# Recognizing a Bacterial CBS Domain Protein with a Helical Minibinder

The site on this bacterial CBS domain-containing protein posed a problem of mixed chemistry. Its helices and loops displayed alanine, valine, glycine and proline, which offer little side-chain surface to grip, close to charged groups that are costly to take out of water. A 71-residue minibinder had to accommodate both.

Target sequence: MPKISEVMSRDVQTVTPESTAQEAAGFMLQADAGAIPVTEGERVIGMITDRDIAVRGVAEGRGPDTPVRELMTDGVVTAREDDDIEDIAIRMSDEQVRRMPIVDQNEKLVGIVSLADVSRSDQGEAASVALGGVTDPGGQHNQSEEQGGAERQPS

Starting binder sequence: MSFFEEVKEEYREFLKENGIEEDEDSIKRVAEIFFLANEIGFISIEDLKEIFKKAKSKENLVELLEEFFSQ

The two are predicted to dock like this:
Amino acid sequence: MPKISEVMSRDVQTVTPESTAQEAAGFMLQADAGAIPVTEGERVIGMITDRDIAVRGVAEGRGPDTPVRELMTDGVVTAREDDDIEDIAIRMSDEQVRRMPIVDQNEKLVGIVSLADVSRSDQGEAASVALGGVTDPGGQHNQSEEQGGAERQPS
Amino acid sequence: MSFFEEVKEEYREFLKENGIEEDEDSIKRVAEIFFLANEIGFISIEDLKEIFKKAKSKENLVELLEEFFSQ
């Protein structure tokens, strides 16, 4: 029942296809994140990751000046503001992504979530760390109050 | 020695130990990429040294990097 809009970050750092790997890395540092959405206007067209930069840079001898469009992952997986958090957690696992852009009904970028954001809100955070423990979404001991003792440790 | 220069020398030694030739521009680009990755906190010089020690070729280096970043 909780919606992704309740946990997403609304201040999203982005780059364009014409940005360089160096500029993208700078935004990764600023956002403390390994993945940055690539946009044309308000539309998300891909993601650029630390993996894209490092692996493809080494494999193909491409340096920091390389345009993001040559390194990025096309066909970005996105979610909608009103998607359920649990469904997004499943999609992130299935798609093997750690961050997912959130769009509105007009496909405009309005936010981003990390796997950590989704996992913490699911109340099954400790169980999901235990490999063989199965993540029983309701099996947790540390019941938070619904809204949010998160002020003790906001992320 | 700066992190950039240290990475460049470590990469150069990896190439030398494995009989791989790359020109200085390619070596610089690779070092710059690893410097950027370190700037964002996703790889340390210690991680790089471990990877370079295990790698037996440029292709194997790429494979190890893919594994490192896929976690």
């Amino acid at each position: 029942m909780p919606k992704i809009s309740e946990v997403m970050s609304r201040d999203v750092q982005t780059v364009t296809p014409e940005s360089t790997a160096q500029e993208a890395a700078g935004f990764m540092l600023q956002a403390d994140a390994g993945a940055i959405p690539v946009t044309e206007g308000e539309r998300v067209i891909g993601m650029i990751t630390d993996r894209d930069i490092a692996v493809r840079g080494v494999a193909e001898g491409r340096g920091p000046d390389t345009p993001v469009r040559e390194l990025m992952t096309d066909g970005v997986v996105t979610a909608r503001e009103d998607d359920d958090i649990e469904d997004i957690a499943i999609r992130m696992s299935d798609e093997q992504v750690r961050r997912m852009p959130i769009v509105d009904q007009n496909e405009k970028l309005v936010g981003i979530v990390s796997l950590a954001d989704v996992s913490r809100s699911d109340q099954g955070e400790a169980a999901s760390v235990a490999l063989g423990g199965v993540t029983d979404p309701g099996g947790q001991h540390n019941q938070s109050e619904e809204q949010g003792g998160a002020e003790r440790q906001p992320s | 020695m700066s992190f950039f220069e240290e990475v460049k020398e470590e990469y150069r030694e990896f190439l030398k130990e494995n009989g791989i030739e790359e020109d200085e521009d390619s070596i610089k680009r690779v070092a710059e990429i690893f410097f950027l990755a370190n700037e964002i906190g996703f790889i340390s010089i210690e991680d790089l040294k471990e990877i370079f020690k295990k790698a037996k070729s440029k292709e194997n280096l790429v494979e190890l990097l893919e594994e490192f970043f896929s976690q």

All structures and binding outcomes here were computed, and none was confirmed by experiment.

Two binder helices formed most of the starting interface. Helix 2 lay across target A25, L29, I53 and A54 and reached the loop at G63 and P64. Helix 4 covered target R51, V55 and A59, and both helices packed around target V58. Each mutant was compared with the baseline, the best design up to that point.

## F42E

Binder F42, in a loop, rested against target D50. Replacing it with glutamate produced essentially no change in predicted binding. E42 still lay against D50, now with like charges close together. The contacts did not explain why this was tolerated, and the baseline kept F42.

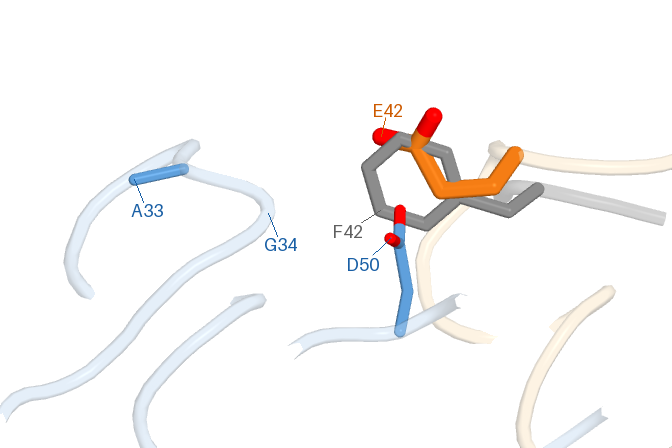
F42E, with the old side chain in gray, the new one in orange, and target A33, G34 and D50 in blue. Only one of the repeated predictions is pictured each time, with dashes for its possible hydrogen bonds; the text follows the consensus of the predictions, so the two can differ.

## E66M

On binder helix 4, E66 touched target V55. With methionine there, predicted affinity was lower than the baseline's, and the mutant could not be placed reliably on the target. Although methionine might seem a natural partner for valine, the lost negative charge may have mattered near target R51.

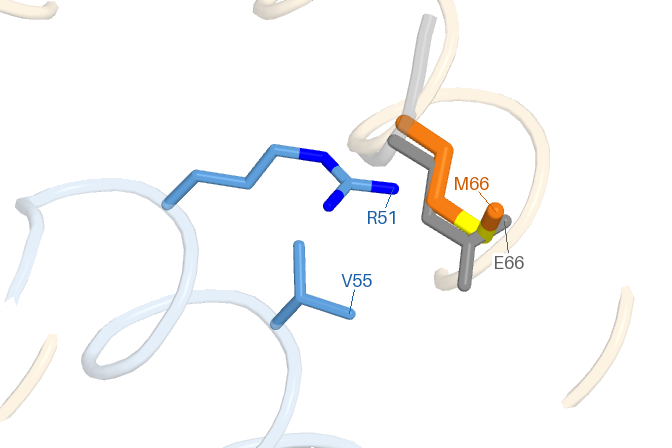
E66M overlaid on the earlier design's pose, with target R51 and V55.

## I33L

Binder I33, on helix 2, fitted against target I53, A54 and G63. Judged against the baseline, the leucine mutant's modelled hold was looser, and its bound position was uncertain. The two side chains are equal in size but branch differently, so shape probably counted here.

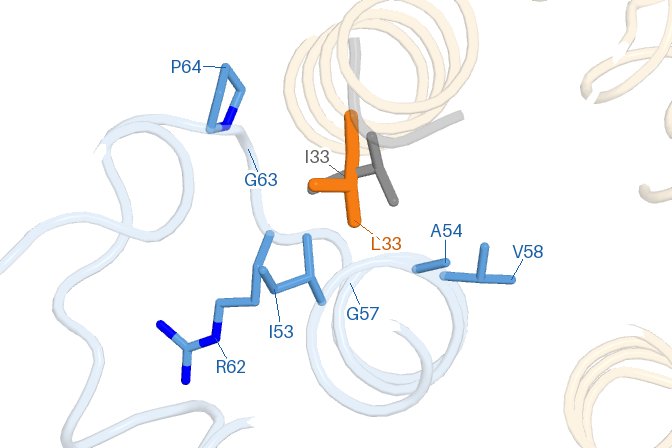
I33L among target residues including I53, A54 and G63.

## E39L

E39, on binder helix 2, only grazed target L29. Substituting leucine brought a predicted loss of binding. No dependable arrangement emerged to show whether the two leucines met. This rim position may have been too exposed to reward a nonpolar group.

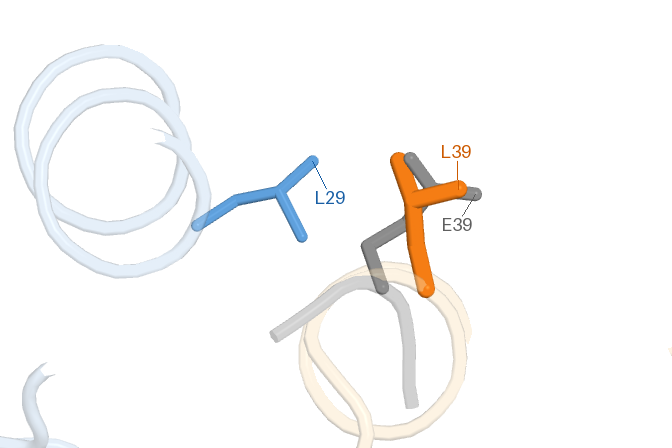
E39L beside target L29.

## F69L

The ring of binder F69, on helix 4, lay against target R51 and A54. The leucine mutant's computed affinity was similar to the baseline's. Its placement was uncertain, however, leaving open whether leucine could reproduce the ring's contacts. F69 was retained.

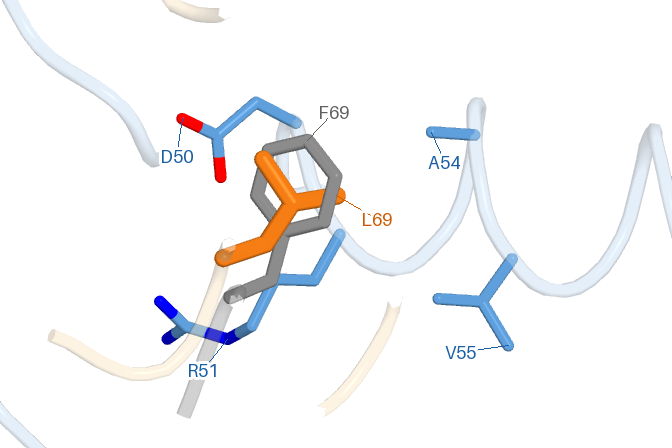
F69L with target D50, R51, A54 and V55.

## E32I

Binder E32, on helix 2, leaned on target P64. With isoleucine in its place, the predicted grip was looser than the baseline's, and no clear binding geometry emerged. Losing the charge or adding a β-branched residue, which suits a helix less well, could have been responsible.

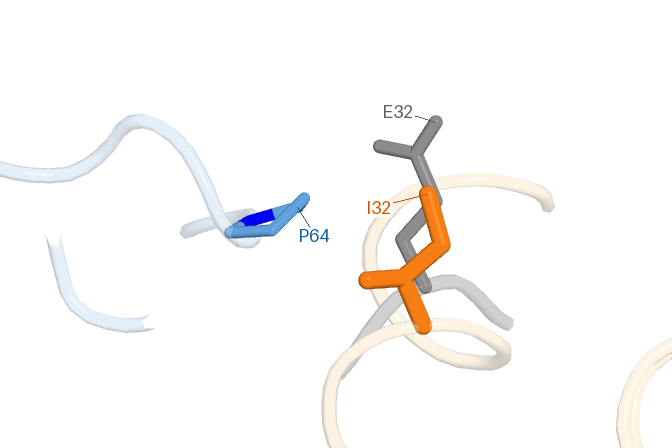
E32I beside target P64.

## E32N

Asparagine next replaced the same binder glutamate opposite target P64. The result was a loss of predicted binding, again without a trustworthy placement. Asparagine is polar but shorter, uncharged and a poor helix former, suggesting that polarity alone was insufficient.

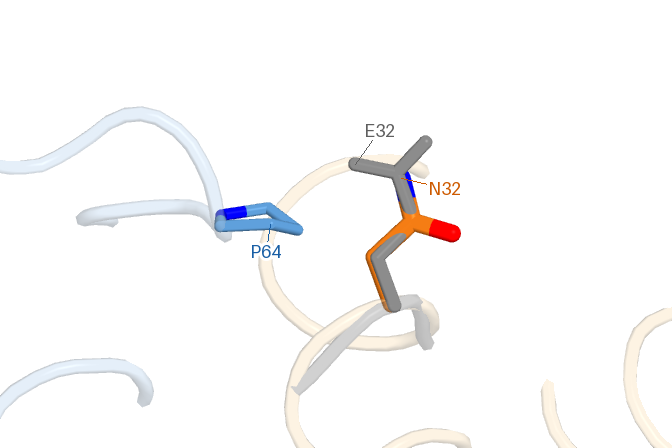
E32N overlaid on the earlier design's pose, with target P64.

## F42R

Binder F42, the loop residue against target D50, was changed to arginine. Predicted affinity was higher than the baseline's. R42 kept the packing and added a salt bridge to D50, while binder I33 gained contact with target R62. Arginine probably suited the site because its long stem could pack while its tip paired with the carboxylate. The F42R mutant became the baseline.

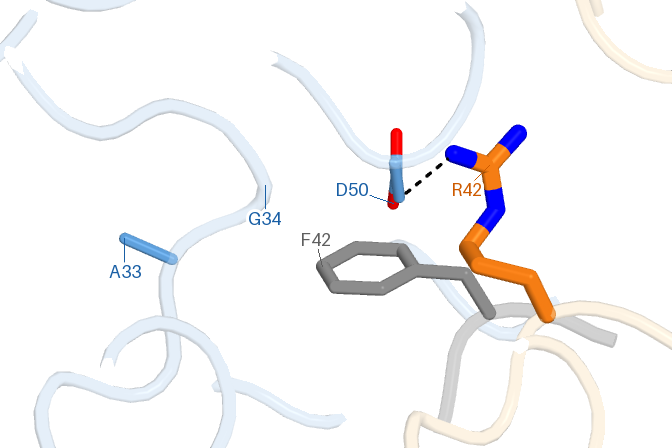
F42R with target A33, G34 and D50.

## E66K

Lysine reversed the charge of binder E66, which still touched target V55. Judged against the new baseline, the modelled hold was looser, and the complex had no well-defined arrangement. Like methionine, lysine removed an acid near target R51, and it may also have repelled that arginine.

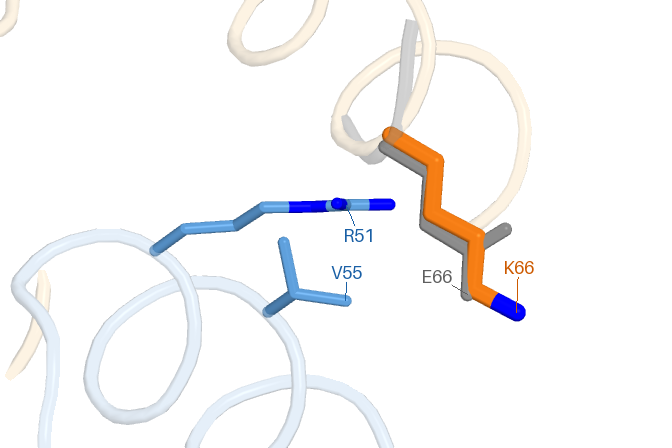
E66K overlaid on the earlier design's pose, with target R51 and V55.

## I33L on the F42R baseline

Binder I33 now contacted target I53, A54, G57, R62 and G63. Changing it to leucine caused a large loss of predicted binding. The new contacts could not be assigned with confidence, but a setback in both backgrounds suggested that isoleucine's branching fitted this junction of target helix and loop.

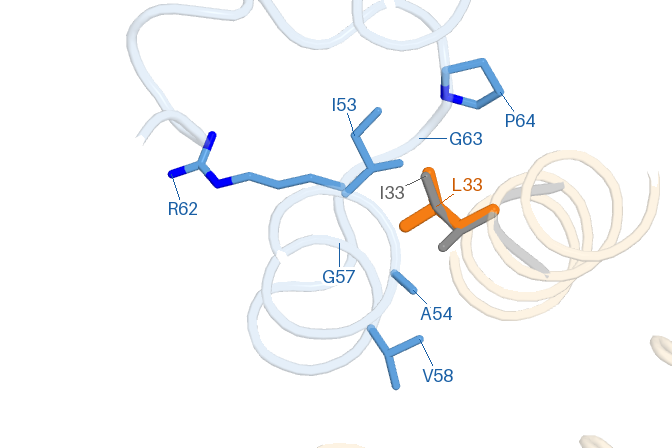
I33L overlaid on the earlier design's pose, near target I53, A54, G57, R62 and G63.

## E39L on the F42R baseline

Binder E39, still just brushing target L29, was again replaced by leucine. Computed affinity was far lower than the baseline's, with no reliable bound structure. So faint a contact did not explain so large an effect. The glutamate may have contributed through solvation or longer-range electrostatics.

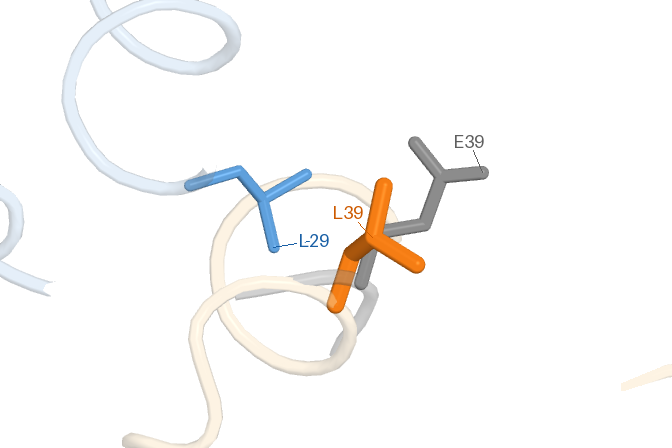
E39L with target L29.

## E66D

Aspartate shortened binder E66, the neighbor of target V55, by one methylene group. Against the baseline, this mutant's predicted hold was firmer. D66 stayed in touch with V55 and formed a salt bridge with target R51. Together with the methionine and lysine results, this suggested a preference for negative charge, which the shorter chain positioned better. E66D was carried forward with F42R.

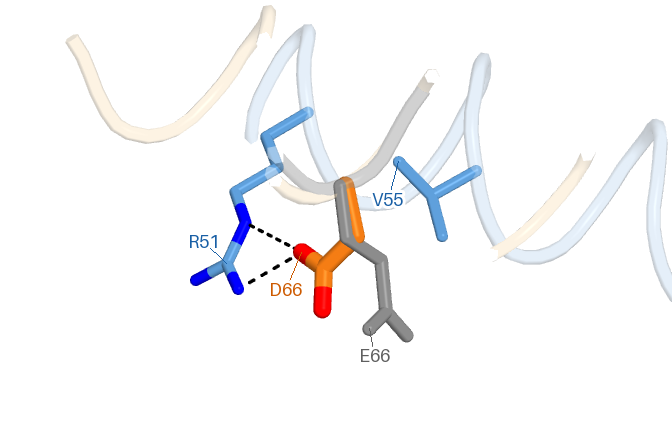
E66D with target R51 and V55.

## A37L

Binder A37, on helix 2, had no consistent contact with the target. Enlarging it to leucine improved predicted binding. L37 reached target D50 and A54, probably filling space that a methyl group had left empty.

The binder also shifted. Its I33 traded target A54 for P64, its L36 left P64, its I40 renewed contact with target L29, and its F69 reached target D50. The benefit may therefore have come partly from this resettling. The baseline became A37L/F42R/E66D.

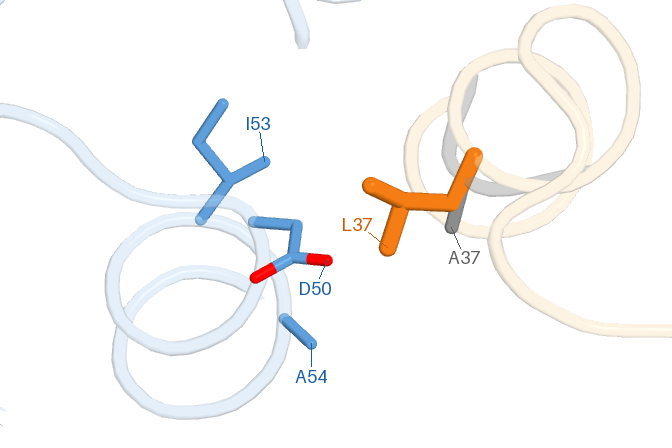
A37L with target D50, I53 and A54, the old binder overlaid on the new pose.

## E32V

Valine replaced binder E32, which still rested on target P64. Predicted affinity was lower than the baseline's. V32 kept that contact, but binder I33 lost P64, and binder L36 moved from target A25 to P64. Touching the proline was apparently not enough. Valine, isoleucine and asparagine all lack glutamate's charge and favor helices less, and either difference could have accounted for the trend.

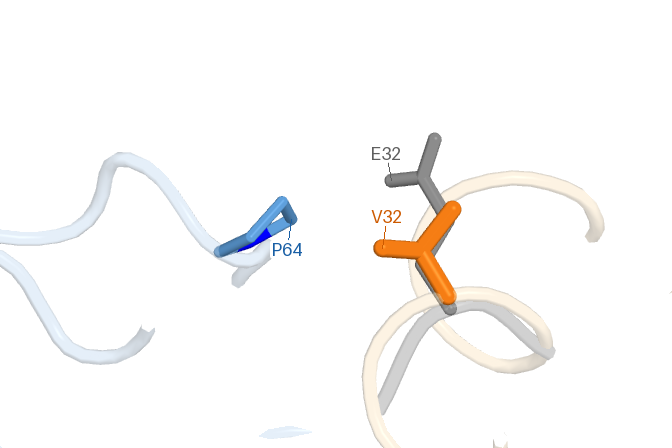
E32V beside target P64.

## M1R

M1, at the binder's amino terminus, had no lasting contact with the target. The arginine mutant's modelled hold was neither firmer nor looser than the baseline's. R1 likewise found no steady partner, as expected so far from the interface, although binder S70 lost contact with target H141. The substitution was not kept.

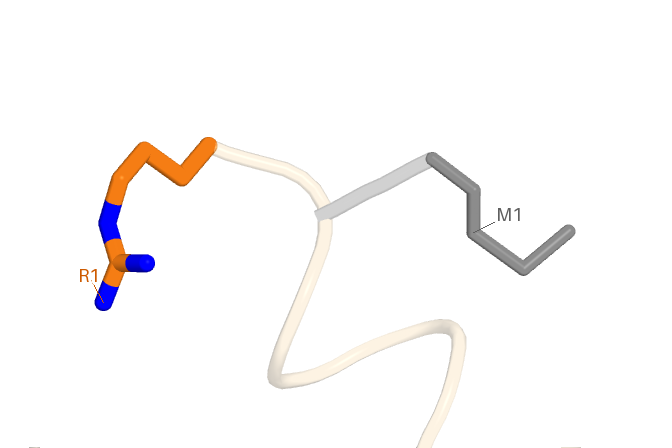
M1R, with the old binder overlaid on the new pose and no target residue near enough to draw.

## S70Q

Binder S70, on helix 4, formed a hydrogen bond with target R51 and touched target H141. Substituting glutamine left predicted binding about the same. The binder shifted and Q70 only skimmed R51, implying that the serine's contacts were dispensable or were offset by the movement. S70 stayed in the baseline.

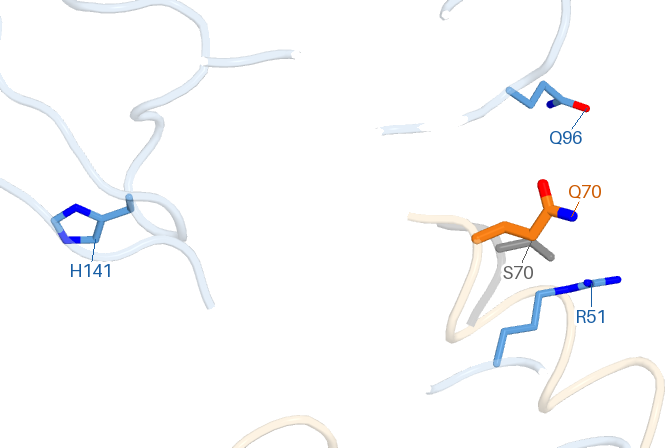
S70Q with target R51, Q96 and H141.

## R42F

Binder R42 lay against target D50 in a salt bridge and donated a hydrogen bond to the backbone of target Q147. With phenylalanine restored, computed affinity was similar to the baseline's. The binder moved, setting F42 against target M28, A33, G34 and D50, while its S70 left target H141. Broader packing may have compensated for the lost polar bonds, so arginine's earlier advantage seemed to depend on the surrounding design. R42 was retained.

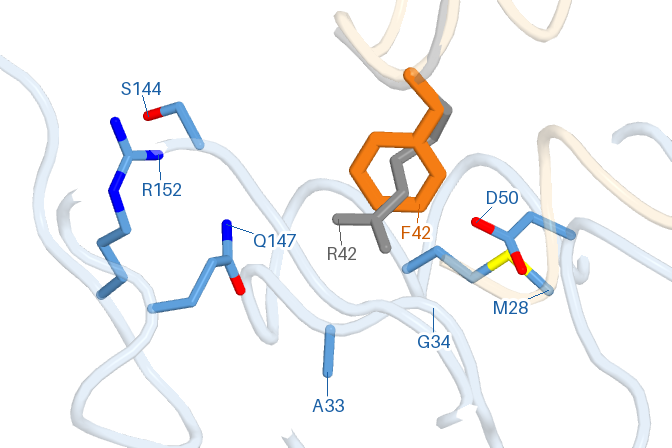
R42F near target M28, A33, G34, D50 and Q147.

## A37L/F42R/E66D

The best design overall carried A37L/F42R/E66D. Its predicted binding was far better than the starting design's, and its interface was modelled with confidence.

Final binder sequence: MSFFEEVKEEYREFLKENGIEEDEDSIKRVAEIFFLLNEIGRISIEDLKEIFKKAKSKENLVELLDEFFSQ

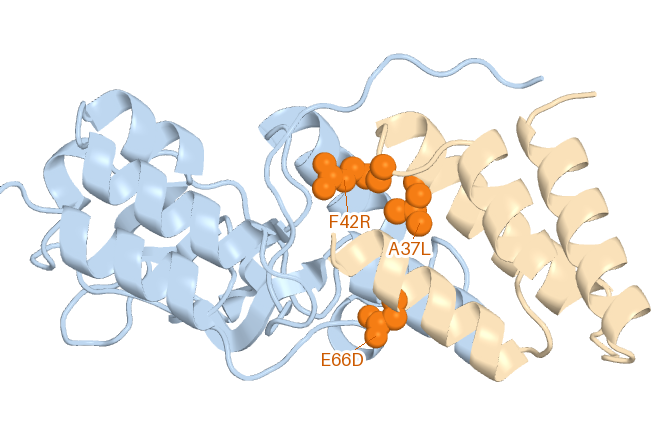
The whole final complex, with the target in pale blue, the binder in pale orange and the A37L/F42R/E66D side chains as orange spheres.

## What the target asked of a binder

The predictions favored a closely fitted nonpolar center. On binder helix 2, this meant isoleucine at 33 against target I53 and the R62–P64 loop, and leucine at 37 reaching target D50 and A54. Binder V30, F34, L61 and L65 surrounded target V58, binder L36 and I40 covered target A25, and binder R29 and K58 formed hydrogen bonds to the target backbone, though none of these was varied.

Around that center, the predictions favored complementary charge: a short acid at binder 66 for target R51, and arginine at binder 42 for target D50, although phenylalanine served about as well there in the final background. Binder positions 1, 69 and 70 tolerated the substitutions tried, with the geometry at 69 left in doubt. The models argued against leucine at binder 33 or 39, methionine or lysine at 66, and isoleucine, valine or asparagine at 32. Added nonpolar bulk helped where it appeared to fill a gap, but every exchange of a binder glutamate for a nonpolar residue weakened predicted binding.